The target is a bacterial glutaredoxin.

Target sequence: MDLDVKMLGPGCRKCIEITNSIRQVIEENKIKAQIEQISSIDEIAEFGVLSTPAIVIGGDVKCVGRVPDRSEILSWLKKR

Starting binder sequence: GEPRRRYRVRVLELEPDDDRPYFIFIPQELLGLSDEEIRRRLRRNGYPAEGRIRDVEVRLSPSVARRLRRQAAEALGLQ

In silico complex, binder last:
């Protein structure tokens, strides 16, 4: 059962940077997770966030409007 | 789930440091504010305010719309 990670944003450089960081943390720690980019304004708005980039893990919004560091990412992915 | 309804929102595109917009969603129905007043309130409350403001229509569940309205009012210092 894979952990669901959603990257909310228009695919900007920050979105790409965050996605790469999450992917690397997943690989280094052998975490079973799937990353989905959500770029539709309609879908992003339904999460109820004021800004992008935003990260949703396991249905919970973890981060809005900033680039998280890798230790934060790891902590979110290990709270299964 | 809760049926979604149509809402108009003001989207502020910020941080075009790589040619892509960076959005802040402000429900238009809540605010009735001009673009300039939105920018002034964002600056006063510590948010980025320089960018393009566009109107978009989105479909949201009413509970999400209420949460966005509350968060946007807080961000703009409305009370």
């Amino acid at each position: 059962m894979d952990l669901d990670v959603k990257m909310l944003g228009p695919g900007c450089r920050k979105c790409i940077e965050i996605t790469n960081s999450i992917r690397q943390v997943i690989e280094e720690n052998k975490i079973k997770a799937q990353i989905e980019q959500i770029s539709s304004i309609d879908e992003i708005a339904e999460f109820g966030v004021l800004s992008t980039p935003a990260i949703v893990i396991g249905g919970d919004v973890k981060c809005v409007g900033r680039v998280p560091d890798r230790s934060e990412i790891l902590s979110w992915l290990k709270k299964r | 789930g809760e049926p979604r309804r149509r809402y108009r929102v003001r989207v502020l595109e910020l941080e075009p440091d790589d040619d892509r917009p960076y959005f802040i969603f402000i429900p238009q129905e809540l605010l009735g504010l001009s673009d300039e007043e939105i920018r002034r309130r964002l600056r006063r409350n510590g948010y980025p305010a320089e960018g393009r403001i566009r109107d978009v229509e989105v479909r949201l569940s009413p509970s999400v719309a209420r949460r966005l309205r509350r968060q946007a009012a807080e961000a703009l210092g409305l009370q």

All structures and binding effects described here are computed predictions, and none has been measured.

## Step 1: Y22E/F23L/V64I

In the starting binder, loop residue Y22 rests on target T52, F23 in strand 2 on target P10, and V64 in helix 2 on target E46. With Y22E/F23L/V64I, the design is about as good a predicted binder as before, and the start remains the parent sequence.

E22 forms a salt bridge with target K14, and the L23 backbone hydrogen bonds to target T52. However, I64 only grazes the target, and binder S61 loses its hydrogen bonding to target E46. Gains and losses may cancel.

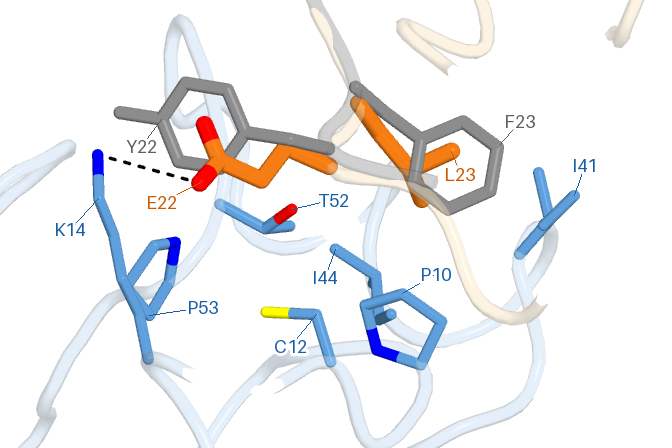
F23L and Y22E near target P10, K14 and T52, with old side chains gray, new ones orange and target residues blue. These views use one predicted model apiece and draw its polar contacts as dashes; the text follows the consensus of the predictions, so the two can differ.

## Step 2: F25W

F25W enlarges a strand 2 residue that contacts target I41, I44 and L50 and shares a backbone hydrogen bond with L50. The variant is a poorer predicted binder and is set aside.

W25 still touches target L50 but loses the isoleucines and the backbone bond. The indole is probably too bulky to let the strand lie close.

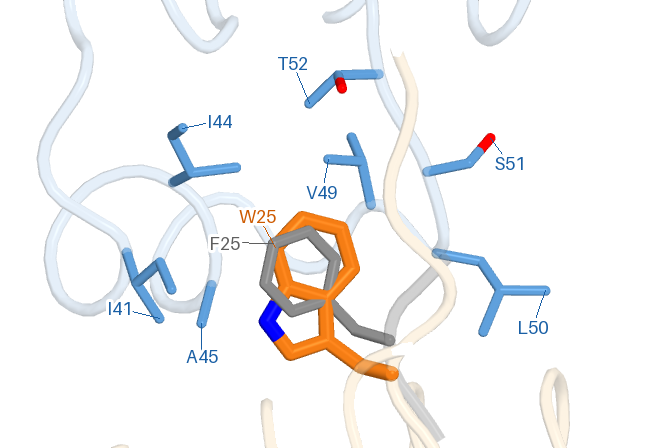
F25W beside target I41, I44 and L50.

## Step 3: L68Y

Binder L68, in helix 2, lies against target G48 and V49. L68Y gives a poorer predicted binder, so leucine stays.

The tyrosine reaches target L50 and hydrogen bonds to the V49 backbone, but binder Q71 loses L50 and binder S61 loses its backbone bond to target E46. The ring seems to gain its contacts at the expense of other residues.

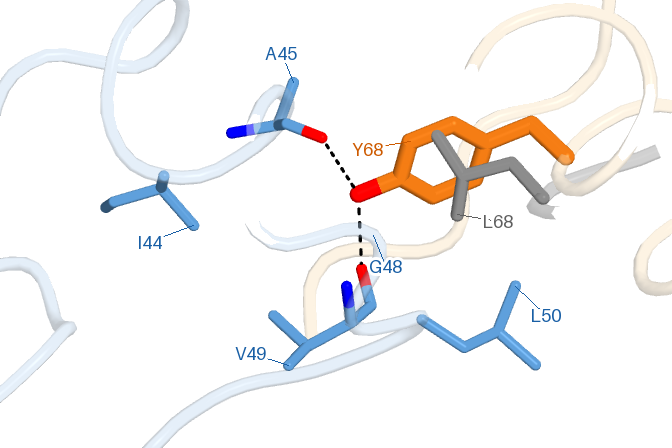
L68Y beside target G48, V49 and L50.

## Step 4: L14P/F23L/F25L

L14P/F23L/F25L replaces a loop leucine with no lasting target contact and both phenylalanines of strand 2, F23 on target P10 and F25 on target I41, I44 and L50. The result is a better predicted binder and becomes the parent sequence.

P14 now meets target P10. L23 sits among target P10, I41 and T52 and pairs with the T52 backbone, while L25 touches target A45 and keeps the backbone bond to L50. Binder V11 gains target I41, and binder P21 gains target K14 and a hydrogen bond to T52, although binder S61 releases target E46. Smaller side chains may let strand 2 settle along the target loop, but no mutation can be credited alone.

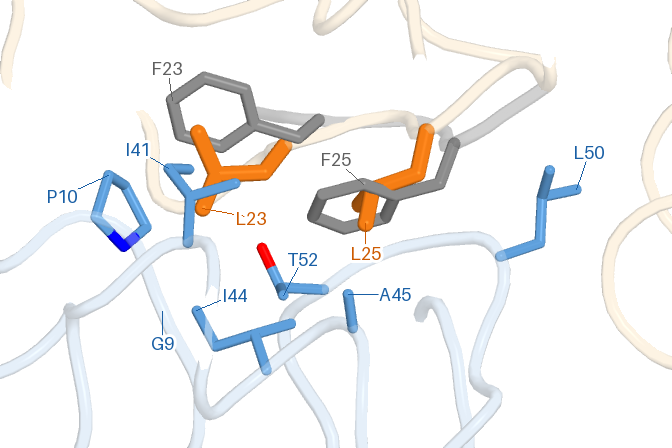
F23L and F25L among target P10, I41, A45, L50 and T52.

## Step 5: L23F/L25W/L68R

L23F/L25W/L68R puts aromatic rings at the strand positions paired with target T52 and L50, and a charge where helix 2 skims target G48, V49 and L50. This is a far poorer predicted binder, and it is discarded.

The model cannot place the binder reliably, so there are no new contacts to interpret. Crowding by W25 would agree with step 2, though any of the mutations could contribute.

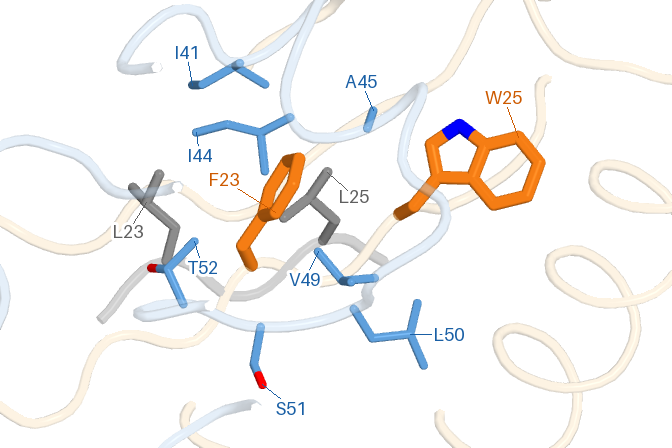
L23F and L25W with target I41, L50 and T52.

## Step 6: I24V/R54L/Q71V

Binder I24 in strand 2 and Q71 in helix 2 both touch target L50, and Q71 also hydrogen bonds to the target backbone at G48 and L50. R54, in strand 3, brushes target I41. I24V/R54L/Q71V yields a much poorer predicted binder and is dropped.

V24 trades its packing for a backbone bond to target L50, V71 touches L50 without hydrogen bonding, and L54 has no lasting partner. Binder P14 and L23 lose target P10 and I41, respectively. A looser hold around target L50 is a plausible cause, although the mutations are not separated.

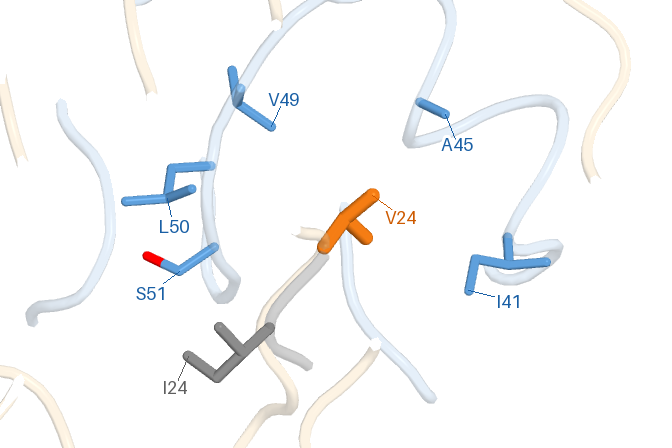
I24V beside target V49, L50 and S51.

## Step 7: L25Q

L25Q makes polar the strand 2 residue that touches target A45 and pairs with target L50. The parent sequence remains the better predicted binder.

Q25 keeps those contacts and adds a hydrogen bond to the target V49 backbone. Further along, however, binder P21 loses its bond to target T52, and L23 loses target P10 and its backbone pairing with T52. Satisfying the amide may pull the strand out of position.

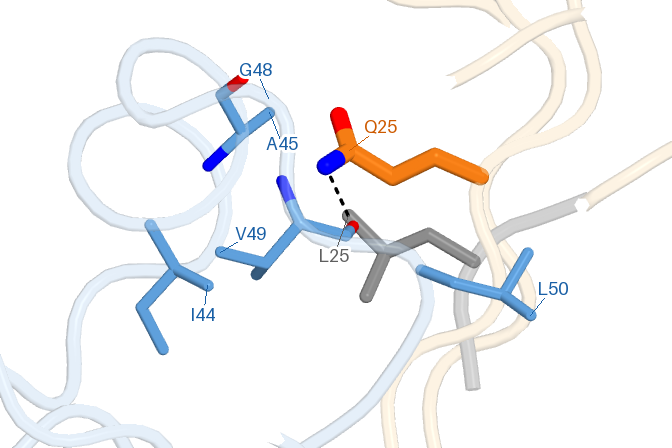
L25Q beside target A45, V49 and L50.

## Step 8: P21V

Binder P21, in the loop before strand 2, nestles against target K14, I18 and P53, and its backbone hydrogen bonds to T52. P21V produces a poorer predicted binder and is not kept.

Valine touches only target C12, while binder P14 and L23 lose target P10 and L23 also loses I41. Proline's ring restricts the backbone, and here it probably sets a loop shape that positions its neighbors.

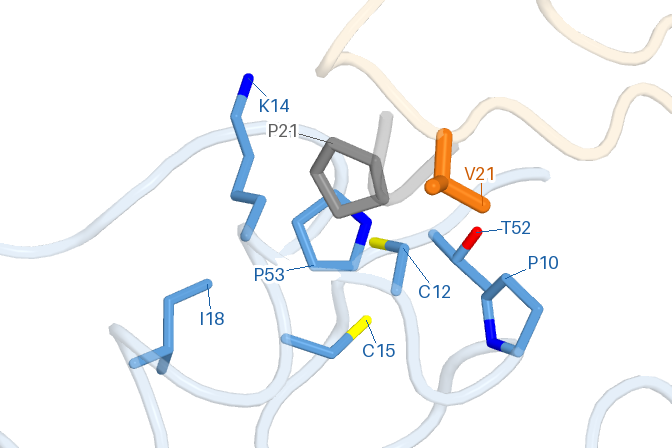
P21V among target C12, K14, I18 and P53.

## Step 9: V9L

V9L lengthens a strand 1 side chain that makes no consistent contact with the target. The design is a better predicted binder, and L9 joins the parent sequence.

L9 itself only just reaches target I41 and A45, but binder V56 and V58 now meet I41. The benefit may be indirect, with the extra carbon helping to organize a hydrophobic surface around that target isoleucine.

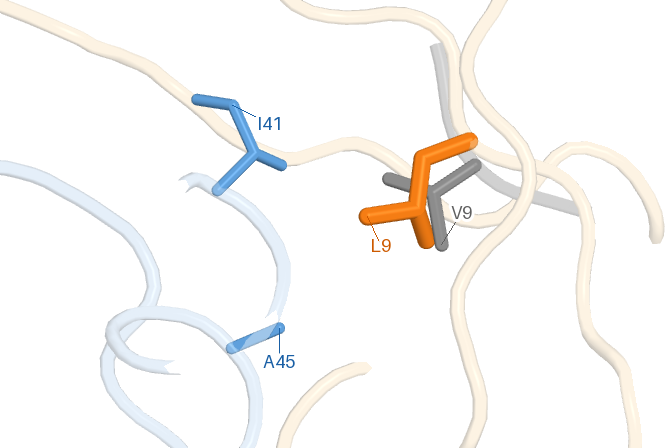
V9L near target I41 and A45.

## Step 10: L25M

L25M places a longer, unbranched side chain where strand 2 touches target A45 and pairs with L50. It makes a poorer predicted binder, and leucine is retained.

M25 preserves those contacts and adds target I44 and V49, while binder V58 loses target I41. The contacts do not clearly explain the decline, though ordering a flexible methionine may carry a cost.

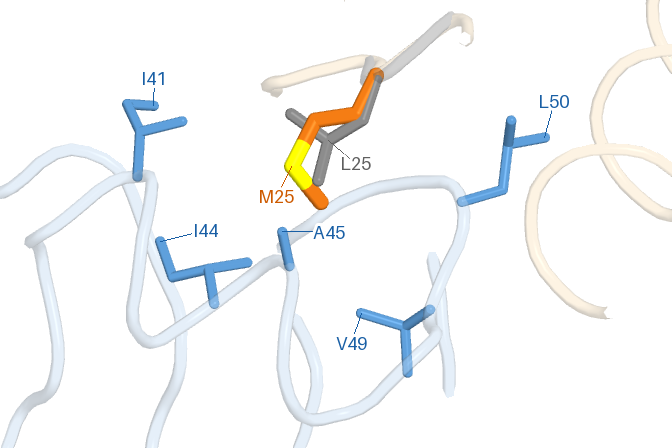
L25M beside target I44, A45 and V49.

## Step 11: D19Q

Binder loop residue D19 lies at the fringe of target C12, R13 and K14. D19Q removes its charge and gives neither a better nor a poorer predicted binder, leaving the parent sequence unchanged.

Q19 leans on target R13 and hydrogen bonds to its backbone. At the rim of an interface, such a bond may do little more than replace one to water.

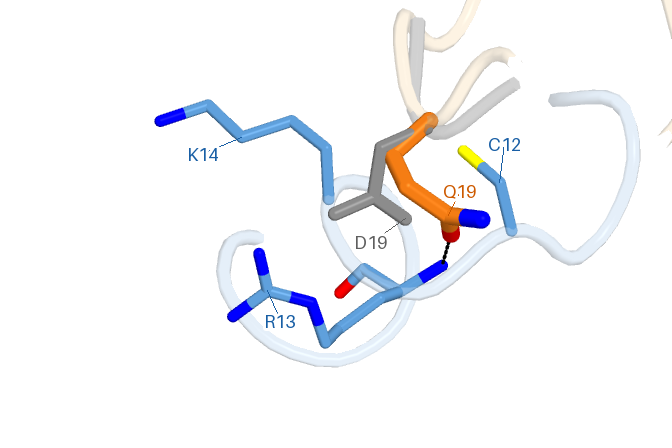
D19Q beside target C12, R13 and K14.

## Step 12: Y22N

Y22N removes a ring in the binder loop that now rests on target P53. A far poorer predicted binder results, so tyrosine stays.

N22 makes only glancing contact with target T52. Binder P14 loses target P10, and binder L23 and V58 lose target I41, while a new salt bridge from D19 to target R13 fails to compensate. The ring probably braces this arrangement. Glutamate is tolerated here in step 1, but in another background and with its own salt bridge.

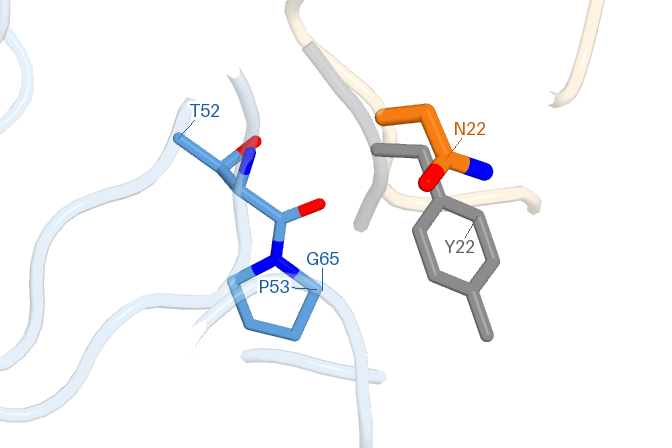
Y22N near target T52 and P53.

## Step 13: R67E

R67E reverses the charge of a helix 2 residue that hydrogen bonds to the backbone of target F47. Variant and parent sequence are comparable predicted binders, and the mutation is not carried forward.

E67 scarcely reaches target G48, but binder L68 now contacts G48 and binder S61 again bonds to target E46. Either the arginine's bond contributes little or these gains offset its loss.

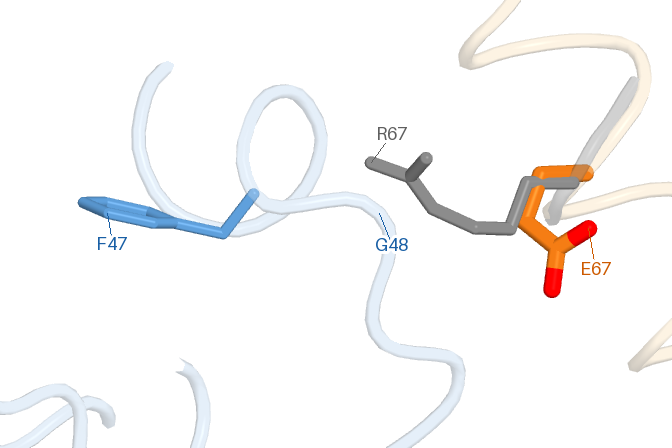
R67E near target F47 and G48.

## Step 14: L23H

L23H introduces a polar ring where strand 2 fits among target P10, I41 and T52. The histidine variant is a poorer predicted binder and is set aside.

H23 retains P10, I41 and the backbone pairing, and adds a side-chain hydrogen bond to target T52. Yet binder P21 loses its own bond to T52, and P14 leaves target P10. Histidine may disturb the preceding loop, and partly burying its polar atoms is likely to be costly.

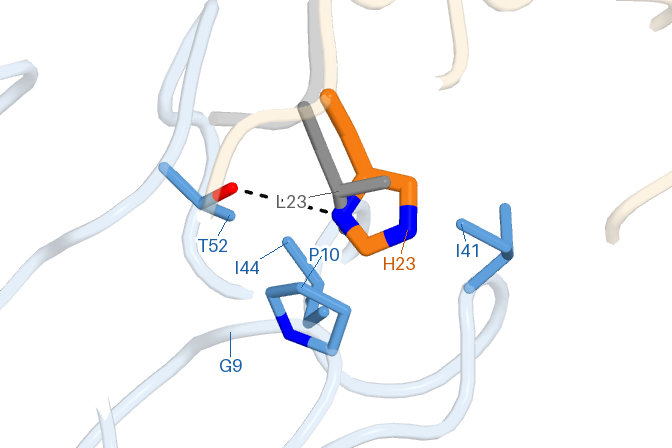
L23H among target P10, I41 and T52.

## Step 15: V11K

Binder V11, in strand 1, sits against target I41. With V11K the design becomes a poorer predicted binder, so valine is kept.

Lysine hardly touches I41, binder L23 loses it too, and both P14 and L23 lose target P10. A charged side chain seems ill suited to this hydrophobic cluster.

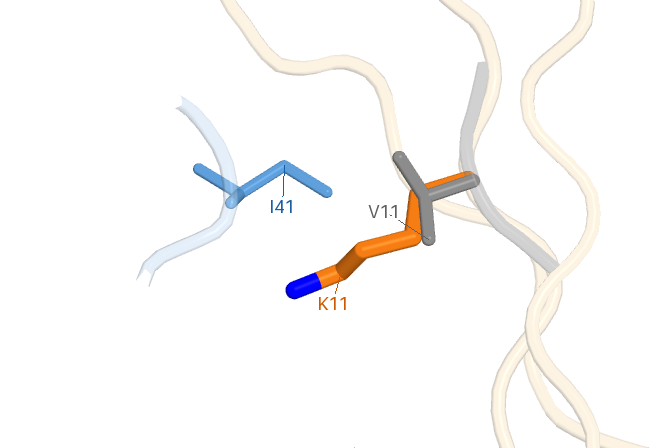
V11K beside target I41.

## Step 16: R10T

R10T changes a strand 1 arginine that has no persistent target contact. This gives a better predicted binder, which becomes the parent sequence.

T10 also stays clear of the target, and binder V58 loses target I41, so the contacts do not explain the gain. Threonine favors β-strands and might steady the one bearing L9 and V11, but that is conjecture.

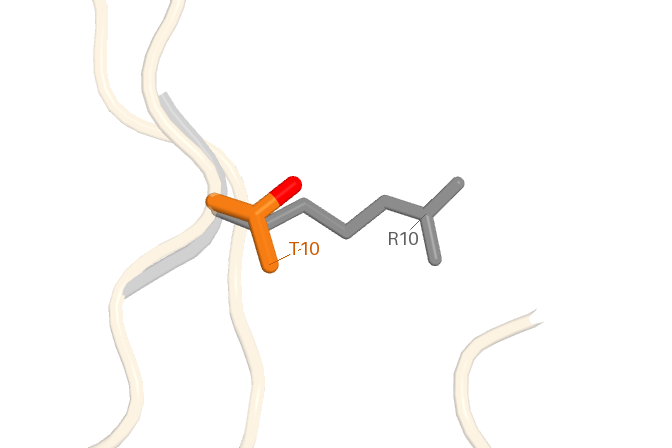
R10T, with no target residue close enough to be drawn.

## Step 17: P21A

P21A removes the loop proline that contacts target K14, I18 and P53 and hydrogen bonds to T52. The variant is a far poorer predicted binder and is discarded.

Like valine in step 8, alanine touches only target C12. Binder V11 and L23 lose target I41, and L23 also loses P10. Since a small and a branched replacement behave similarly, the proline ring itself probably matters.

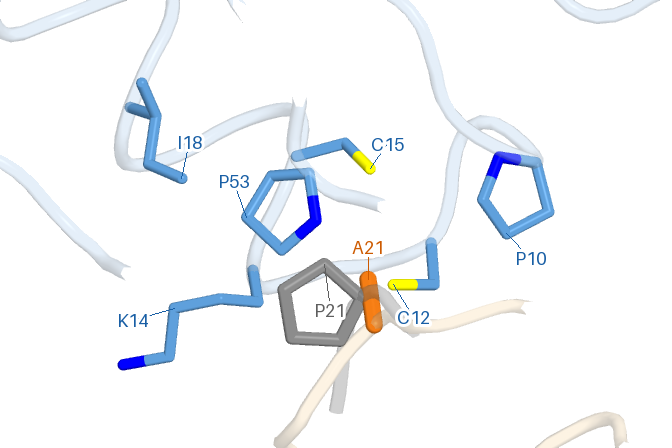
P21A among target C12, K14, I18 and P53.

## Step 18: P14F/R59N/Q71L

Binder loop residue P14 touches target P10, the R59 backbone in strand 3 bonds to target D42, and Q71 in helix 2 bonds to the target backbone at G48 and L50. P14F/R59N/Q71L makes a poorer predicted binder, and the parent sequence stands.

N59 keeps the backbone bond, but F14 finds no stable contact and L71 touches target L50 without hydrogen bonding. Binder P21 loses target I18 and its bond to T52, and L23 loses target P10. The mutations at 14 and 71 look the likelier causes, though neither is tested alone.

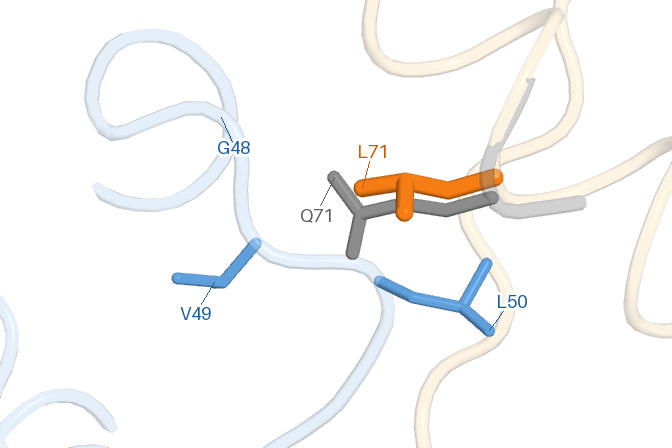
Q71L beside target G48, V49 and L50.

## Step 19: V58D

V58D puts a carboxylate at a strand 3 position that lies against target D42. The outcome is a much poorer predicted binder, and valine stays.

D58 remains next to target D42, bringing negative charges together, and binder V56 loses target I41. Repulsion probably shifts strand 3 away from that hydrophobic contact.

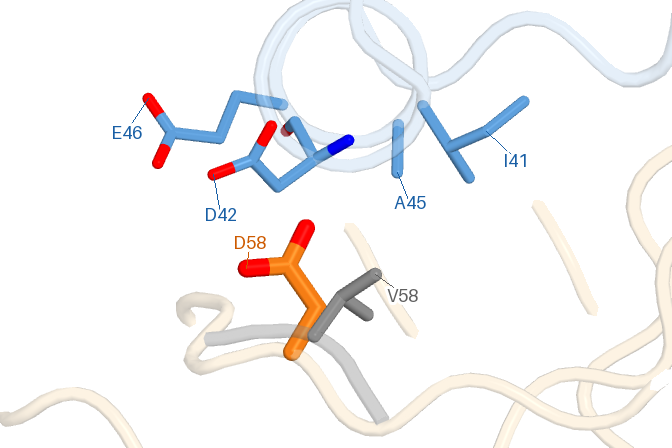
V58D beside target I41 and D42.

## What the predictions favor

The best design comes from step 16 and carries V9L/R10T/L14P/F23L/F25L. It is a far better predicted binder than the start, with a confidently modelled interface.

Final binder sequence: GEPRRRYRLTVLEPEPDDDRPYLILIPQELLGLSDEEIRRRLRRNGYPAEGRIRDVEVRLSPSVARRLRRQAAEALGLQ

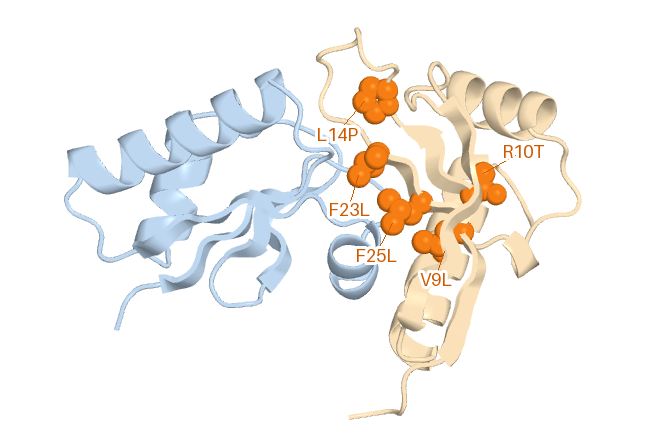
The final complex, with the target pale blue, the binder pale orange and side chains that differ from the start as orange spheres.

The predictions favor a binder strand that pairs with the target backbone at L50 and T52, with leucine at binder positions 23 and 25. Just before it, P21 fits against target K14, I18 and P53, and tyrosine is strongly preferred to asparagine at 22. Target I41 is best surrounded by aliphatic side chains, here V11, L23 and V56, with L9 nearby. Threonine is favored over arginine at 10 without touching the target. Binder P14 on target P10, and I24 and the hydrogen-bonding Q71 at target L50, also appear useful, though that evidence comes only from combined mutations.

The predictions disfavor tryptophan, glutamine or methionine at binder position 25, histidine at 23, tyrosine at 68, loss of proline at 21, lysine at 11 beside target I41, and aspartate at 58 beside target D42. Added side-chain hydrogen bonds repeatedly bring no predicted gain, and the favored designs are those that keep backbone pairing and hydrophobic fit together.